Reshaping a nanobody against a bacterial DUF695 protein

The surface this nanobody covers has two parts. One is a greasy helix near the target's N-terminus, lined with phenylalanines and leucines. The other is a patch of beta strands where acidic side chains sit among hydrophobic ones. The target is a bacterial DUF695 domain-containing protein, and the binder is a 117-residue nanobody (VHH).

The target sequence: MSFLSRLFDRSAPQPVQDQAVLIYLDGQGLPDEVYTDCDLMTLEEKLEYELGSGKLGVVDGNEVGPREITIFLYGADAEAMVRGIEPILREYPLCNGARVVVRRGAPGAELREFLVEA

The starting nanobody: QVQLQESGGGLVQPGGSLRLSCAASGSISRFLAMGWYRQAPGKQREPVAISASDGSTMYAEPVKGRFTISRDNAQNKVYLQMNSLKPEDTAVYYCWLLSPRGLRESWGQGTQVTVSS

Predicted starting complex, target first:
Amino acid sequence: MSFLSRLFDRSAPQPVQDQAVLIYLDGQGLPDEVYTDCDLMTLEEKLEYELGSGKLGVVDGNEVGPREITIFLYGADAEAMVRGIEPILREYPLCNGARVVVRRGAPGAELREFLVEA
Amino acid sequence: QVQLQESGGGLVQPGGSLRLSCAASGSISRFLAMGWYRQAPGKQREPVAISASDGSTMYAEPVKGRFTISRDNAQNKVYLQMNSLKPEDTAVYYCWLLSPRGLRESWGQGTQVTVSS
């Protein structure tokens, strides 16, 4: 059954119930050259590499809002994902001032969060 | 959260046409699929037309030949051309976006389409 056929079936894919790491980047408060020189695709590639190209988890895209850019990570162990990507968060300029939210369960589970530069 | 903004709904006579539009607020780097679902009163939300990132499309059987989905990939917009409308097409139509790995869905607020004499 093809991907599109599964979407039209009653058994269409459900949202992932795994653990999550949400990275909220500052969408407008960084120096202008950060936004022109550092792009989201490069950041996502770096994050994907540190997640072991799927072994620890996956990057499931981003959402760009007026004040925030959100990057979505999913995997079996959110704390392991945080440990793996921490060097990228510290080193990639677009991550300065980022707020990281860690969900160690299904949607609705208790959240913890921290700031990258704090 | 991405916001999906629908437009183009309204009241139309049987046999008429409507064109729905949907735009994502903010930029999305990639997506696996975008499309339209609908929900009639007392029924479950169901897929109507879906366009995948590879350009492939699929339609629900009741709308084949009457509805056409199209996309503007550069602007992350999706359209639904609805021709030969019937009373059974009456529903709230929702714009829908599936994240690049398919792990996250986004929904618009919905736009009412009413087909009545």
């Amino acid at each position: 059954m093809s991907f599109l056929s599964r979407l039209f079936d009653r058994s269409a894919p459900q949202p992932v119930q795994d653990q999550a790491v949400l990275i909220y980047l500052d969408g407008q408060g960084l120096p202008d050259e950060v936004y022109t020189d550092c792009d989201l695709m490069t950041l996502e590639e770096k994050l994907e590499y540190e997640l072991g190209s799927g072994k620890l988890g996956v990057v499931d895209g981003n959402e760009v809002g007026p004040r925030e850019i959100t990057i979505f990570l999913y995997g079996a162990d959110a704390e392991a994902m945080v440990r793996g990507i921490e060097p990228i968060l510290r080193e990639y300029p677009l991550c300065n001032g980022a707020r990281v939210v860690v969900r160690r369960g299904a949607p609705g589970a208790e959240l913890r969060e921290f700031l990258v530069e704090a | 959260q991405v916001q999906l903004q629908e437009s183009g709904g309204g009241l139309v006579q049987p046999g008429g046409s409507l064109r729905l539009s949907c735009a994502a607020s903010g930029s999305i780097s990639r997506f696996l699929a975008m499309g339209w679902y609908r929900q009639a009163p007392g029924k479950q939300r169901e897929p109507v037309a879906i366009s995948a990132s590879d350009g492939s499309t699929m339609y629900a059987e009741p709308v084949k030949g009457r509805f056409t989905i199209s996309r503007d990939n550069a602007q992350n917009k999706v359209y639904l051309q609805m021709n030969s409308l019937k009373p059974e097409d009456t529903a709230v139509y929702y714009c829908w976006l599936l994240s690049p790995r398919g792990l996250r869905e986004s929904w618009g607020q919905g736009t009412q389409v009413t087909v009545s004499s």

Every structure and outcome here comes from computation, and none has been checked at the bench. Residues are numbered sequentially along each chain, with no antibody numbering scheme. Each candidate is built from and compared with the parent sequence, meaning the best design so far.

The binder's Tyr59, in CDR2, grazes the target's Phe8. Its Arg104, in CDR3, forms a salt bridge with Glu63, hydrogen-bonds to the Asp60 backbone and rests on Phe72. Does swapping tyrosine 59 to glutamate and arginine 104 to tyrosine reduce binding? Yes, predicted binding falls sharply, and no reliable pose emerges. Losing a positive charge beside an acidic strand is a plausible cause, though this candidate cannot separate the two swaps.

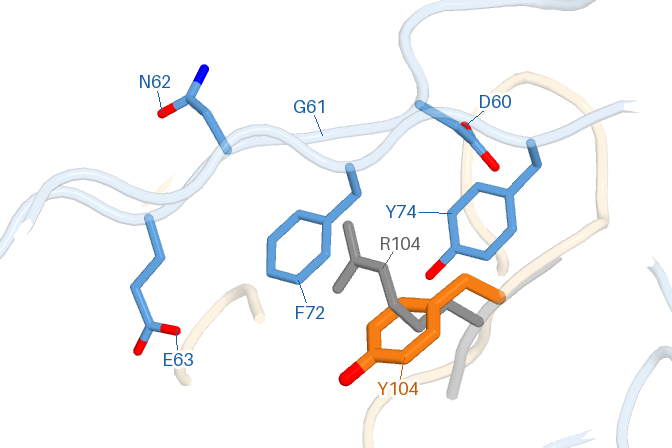
Arginine 104 to tyrosine near the target's Asp60, Glu63 and Phe72, with the old side chain gray, the new one orange and target residues blue. In every panel, a dashed line is a polar contact in that particular model; a bond that most other predictions lack is treated as absent in the text.

In CDR3, Arg101 pairs with the target's Glu48, lies against Val58 and Asp60, and bonds to Asp60 through its own backbone. Is a candidate with arginine 101 to isoleucine at least as good as the parent sequence? No, it is predicted to fall short. Isoleucine keeps the Asp60 contacts but loses Glu48 and Val58, probably because it has neither the charge nor the reach.

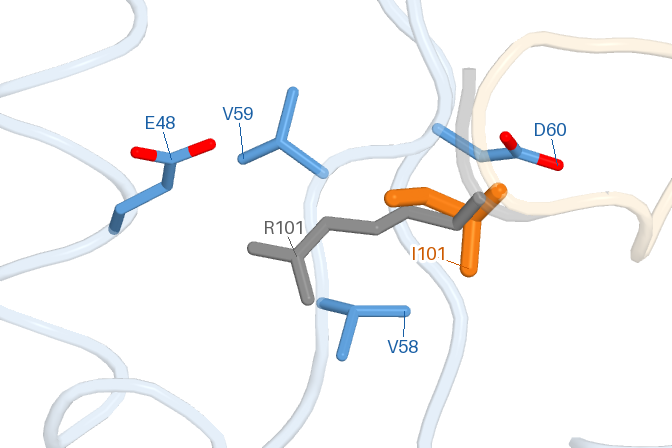
Arginine 101 to isoleucine, with the target's Glu48, Val58 and Asp60.

Next door, the binder's Pro100 sits on the target's Asp60 and Gly61. Should we expect a boost from proline 100 to glutamate together with arginine 101 to tyrosine, replacing the partner of Glu48? No, expect a steep decline, with no convincing placement of the binder. The pair removes a salt bridge, may loosen the loop and adds an acid near Asp60, any of which could contribute.

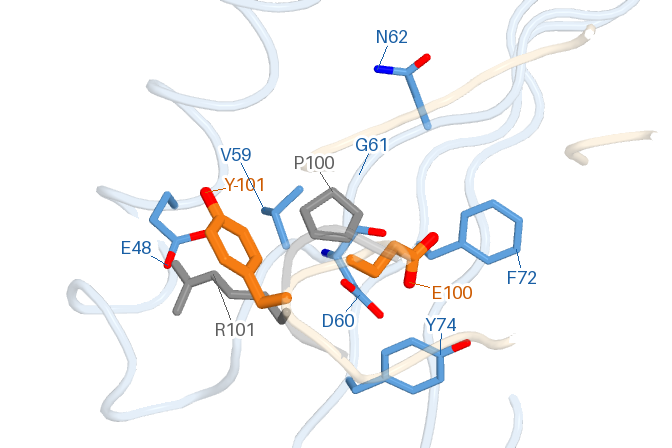
Proline 100 to glutamate and arginine 101 to tyrosine, laid onto the earlier pose near the target's Glu48, Asp60 and Gly61.

On the target's helix, Phe3 meets the binder's Leu32 from CDR1, while Leu4, Ser5 and Phe8 meet Met58 from CDR2. Do leucine 32 to valine and methionine 58 to lysine enhance binding? Yes, the prediction improves, and this becomes the parent sequence. Both new residues keep the old partners, lysine presumably using the hydrocarbon part of its chain. In CDR1, Arg30 gains a hydrogen bond to the target's Asn62 and contact with Val64, while Ser27 and Ser29 lose their hydrogen bonds to Val64 and Asn62, respectively. That rearrangement may matter, but neither swap can take the credit alone.

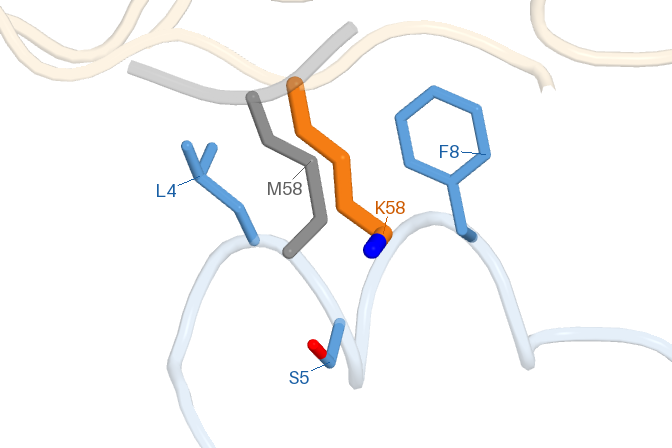
Methionine 58 to lysine beside the target's Leu4, Ser5 and Phe8.

Ser106, late in CDR3, has no lasting contact with the target. Would you expect serine 106 to arginine to destabilise the complex? No, the complex is likely stabilised, and the swap is carried forward. Arg106 forms a salt bridge with the target's Glu63, and the binder's Ser27 regains its backbone bond to Val64. The acidic strand seems to welcome another positive charge.

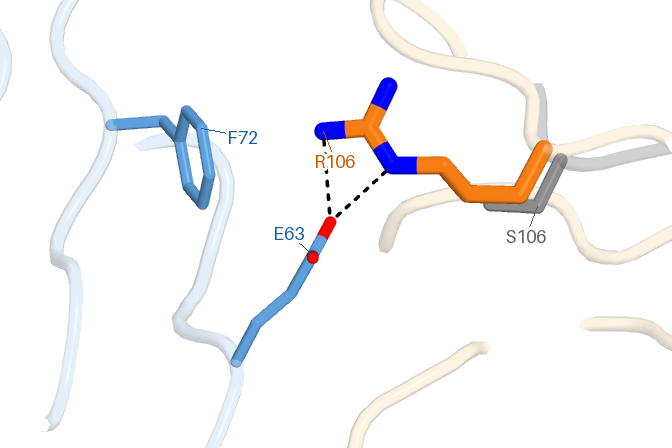
Serine 106 to arginine, with the target's Glu63 and Phe72.

Phe31 in CDR1 leans on that same Glu63. Is it true that phenylalanine 31 to tyrosine would leave binding unaffected? No, binding is predicted to drop. The new hydroxyl group comes with a hydrogen bond to Glu63, while the binder's Arg104 stops packing against Glu63 and picks up the target's Tyr74. Perhaps tyrosine disturbs an already well-served glutamate, so an extra hydrogen bond need not be a gain.

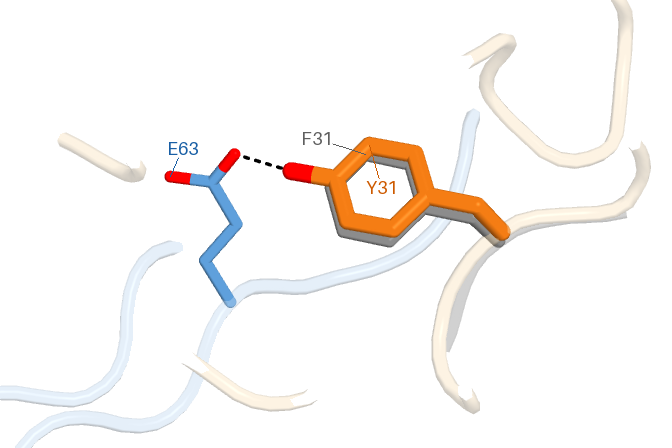
Phenylalanine 31 to tyrosine next to the target's Glu63.

In the current parent sequence, Arg104 makes salt bridges to both Asp60 and Glu63 and lies on Phe72. Does arginine 104 to leucine reduce binding? Yes, the predicted loss is large, and the binder finds no dependable pose. This single swap isolates the position and suggests that a hydrophobic side chain cannot stand in for a cation between two acids.

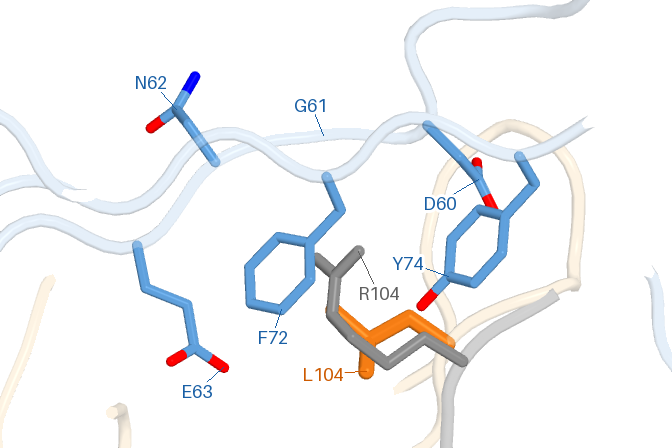
Arginine 104 to leucine among the target's Asp60, Glu63 and Phe72.

The binder's Arg30 hydrogen-bonds to the target's Asn62 and touches both it and Val64. Does arginine 30 to lysine clear the bar set by the parent sequence? Yes, it roughly matches it in prediction, though without a gain the arginine stays. Lysine keeps only the packing against Asn62, so the hydrogen bond and the Val64 contact appear dispensable.

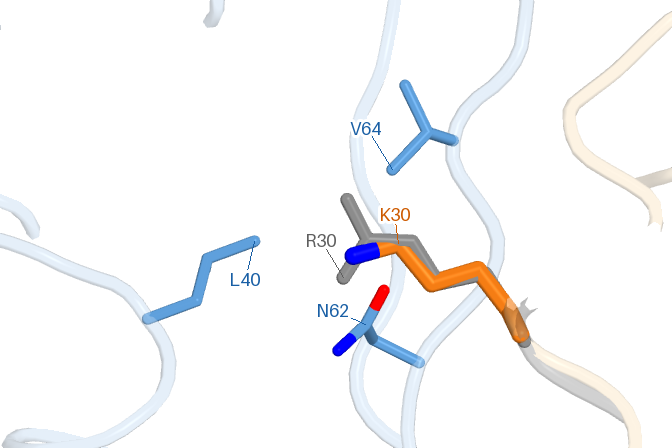
Arginine 30 to lysine near the target's Asn62 and Val64.

Ser27 in CDR1 holds the target's Val64 through a backbone-to-backbone hydrogen bond. Should we expect serine 27 to leucine to boost binding? Yes, a boost is likely, and leucine joins the parent sequence. The backbone bond survives, and the new side chain settles against Val64, probably adding hydrophobic contact at little cost.

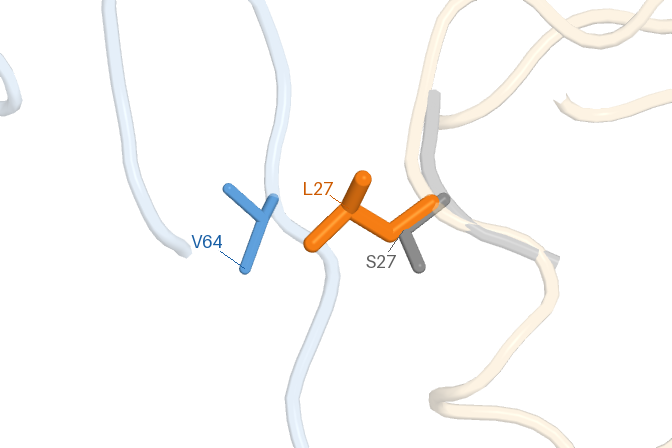
Serine 27 to leucine beside the target's Val64.

Arg104 now hydrogen-bonds with Asp60, pairs with Glu63 and lies against the target's Phe72 and Tyr74. Does arginine 104 to phenylalanine enhance binding? No, modelled binding is much weaker, with no trustworthy pose. A ring might suit the aromatic neighbours, but it offers the acids nothing.

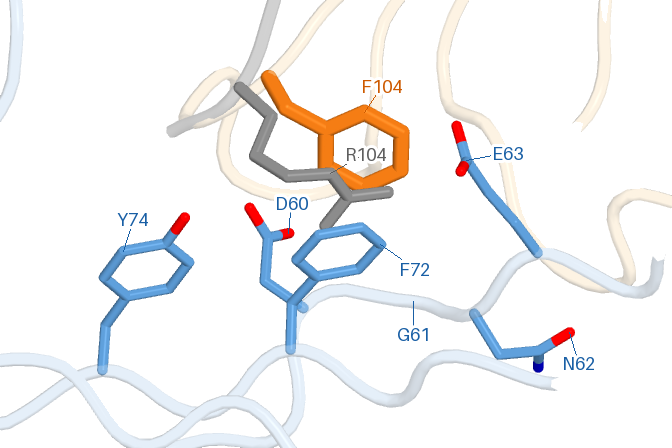
Arginine 104 to phenylalanine, with the target's Asp60, Glu63, Phe72 and Tyr74.

The binder's Tyr59 still only brushes Phe8, while Arg104 also uses its own backbone to bond with Asp60. Would tyrosine 59 to histidine with arginine 104 to proline destabilise the complex? Yes, it is likely much less stable, and its arrangement is uncertain. Proline lacks both the charge and a backbone NH. Given the single swaps at 104, that could be enough, leaving histidine's effect unknown.

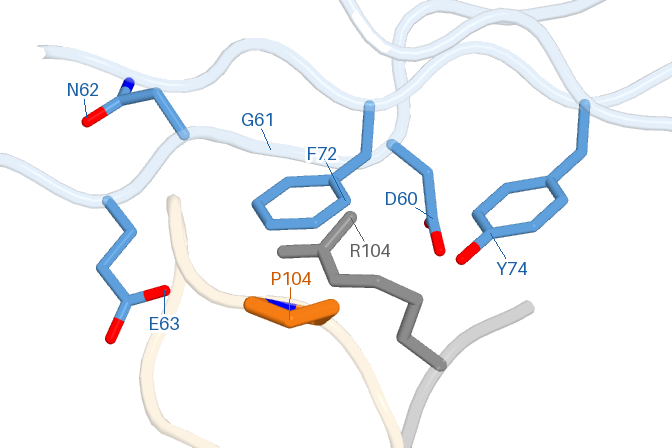
Arginine 104 to proline near the target's Asp60, Glu63 and Phe72.

Within CDR3, Leu98 touches the target's Phe3 and Leu7, while Leu103 lies on Asp60 and Tyr74 and makes a backbone bond to Asp60. Would leucine 98 to isoleucine and leucine 103 to proline leave binding unaffected? No, predicted binding drops heavily, and no clear pose remains. Proline may break the backbone bonding, and isoleucine's earlier branch may fit the helix poorly, but their shares are unknown.

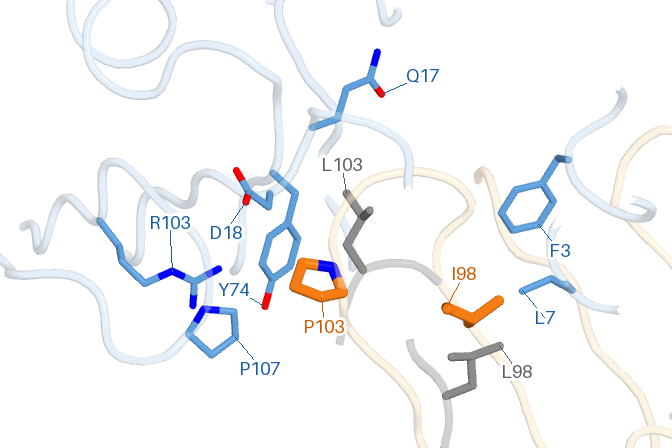
Leucine 98 to isoleucine and leucine 103 to proline, with target residues including Phe3, Leu7 and Tyr74.

Ala33 in CDR1 sits against the target's Phe3, and Thr57 in CDR2 skims Leu4. Does combining alanine 33 to leucine with threonine 57 to tyrosine reduce binding? Yes, by a wide predicted margin. Leu33 reaches Leu4 as well as Phe3, and Tyr57 stays peripheral. Elsewhere, the binder's Ala52, Leu98 and Leu103 lose their packing against Phe3, Leu7 and Asp60, respectively. The added bulk may push a snug interface out of place.

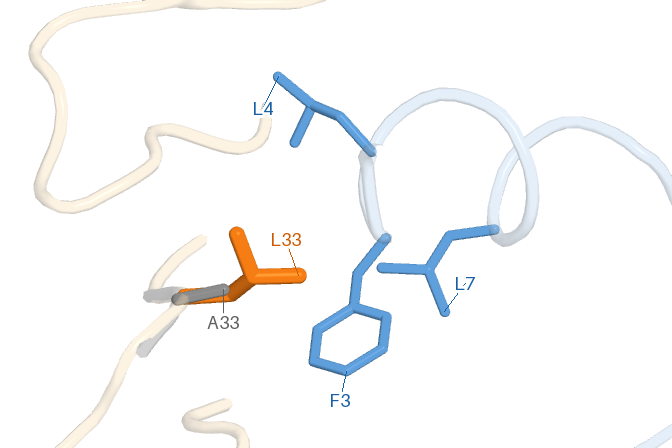
Alanine 33 to leucine against the target's Phe3, Leu4 and Leu7.

The binder's Arg104 and Arg106 both form salt bridges with Glu63. Is a candidate with arginine 104 to glutamate and arginine 106 to threonine as good as the parent sequence? No, it is predicted to fall far short, without a credible pose. Two positive charges disappear and a negative one arrives, which probably turns attraction into repulsion.

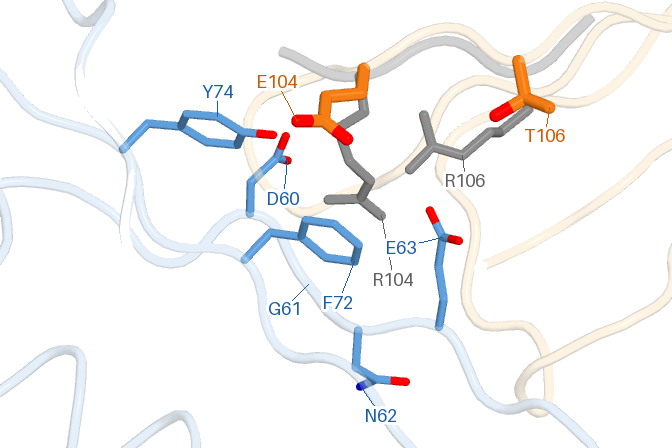
Arginine 104 to glutamate and arginine 106 to threonine, laid onto the earlier pose near the target's Asp60 and Glu63.

Arg106's one contact is that bridge to Glu63. Should we expect a boost from arginine 106 to serine, restoring the original residue? No, expect a large decline. Serine hardly reaches Glu63, the binder's Arg30 stops packing on Asn62 and Val64, and Phe31 slips off Glu63. The bridge may help hold CDR1 against the strand as well.

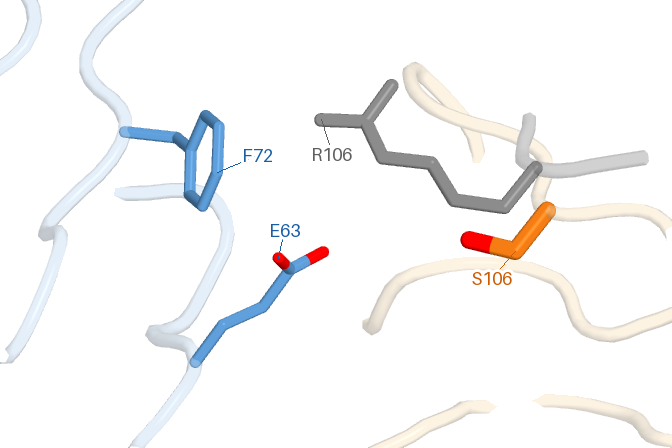
Arginine 106 to serine, with the target's Glu63 and Phe72.

Ser99 in CDR3 hydrogen-bonds to the target's Asp60. Does serine 99 to glutamine enhance binding? No, the computed binding is far poorer, and the pose is unresolved. Glutamine can also donate a hydrogen bond, but it may be too long for this spot.

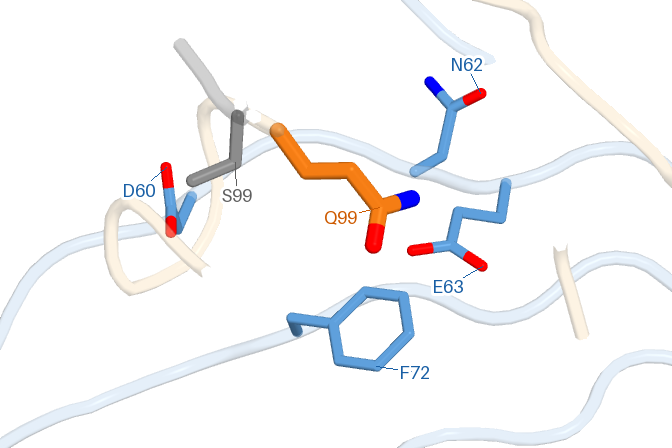
Serine 99 to glutamine, laid onto the earlier pose near the target's Asp60, Asn62 and Glu63.

Gly102, in the middle of CDR3, makes only glancing contact with Asp60. Would you expect glycine 102 to threonine to destabilise the complex? Yes, it is likely destabilised severely, with no settled pose. So faint a contact does not explain this; the loop may need a backbone shape that glycine adopts easily.

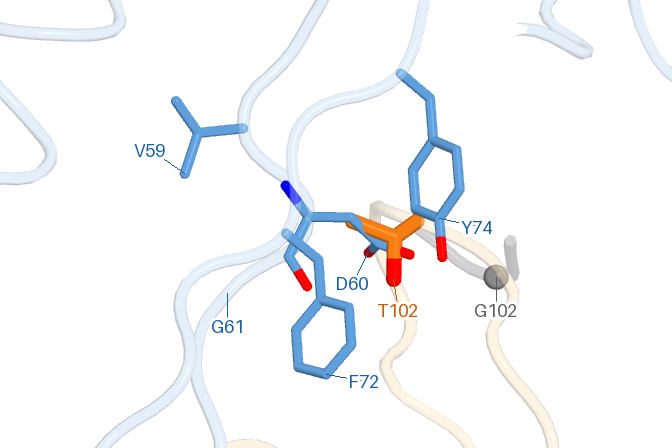
Glycine 102 to threonine, laid onto the earlier pose near the target's Val59, Asp60 and Gly61.

The best design overall carries four swaps: leucine 32 to valine, methionine 58 to lysine, serine 106 to arginine and serine 27 to leucine. It is predicted to bind far better than the starting nanobody, with a confidently modelled interface.

Its sequence: QVQLQESGGGLVQPGGSLRLSCAASGLISRFVAMGWYRQAPGKQREPVAISASDGSTKYAEPVKGRFTISRDNAQNKVYLQMNSLKPEDTAVYYCWLLSPRGLRERWGQGTQVTVSS

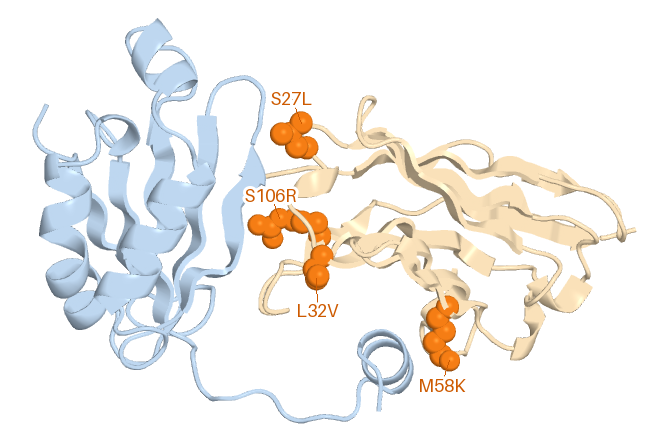
The final complex, with the target pale blue, the binder pale orange and side chains that differ from the start as orange spheres.

Above all, the predictions favor a positively charged CDR3 facing the target's acids: arginine at binder position 101 for Glu48, at 104 for Asp60 and Glu63, and at 106 for Glu63. They also favor keeping Ser99, Gly102 and the backbone bonds to Asp60, with leucine at 27 against Val64 and phenylalanine over tyrosine at 31. Position 30 accepts arginine or lysine.

On the target's helix, the favored design covers Phe3, Leu4, Leu7 and Phe8 with the binder's Val32, Ala33, Pro47, Ile50, Ala52, Trp96, Leu98 and Lys58, a mostly hydrophobic set. The predictions argue against neutralising the CDR3 arginines or enlarging positions 99 and 102. Less certainly, since these came only in pairs, they discourage new acids or prolines in that loop and extra bulk at 33 and 57.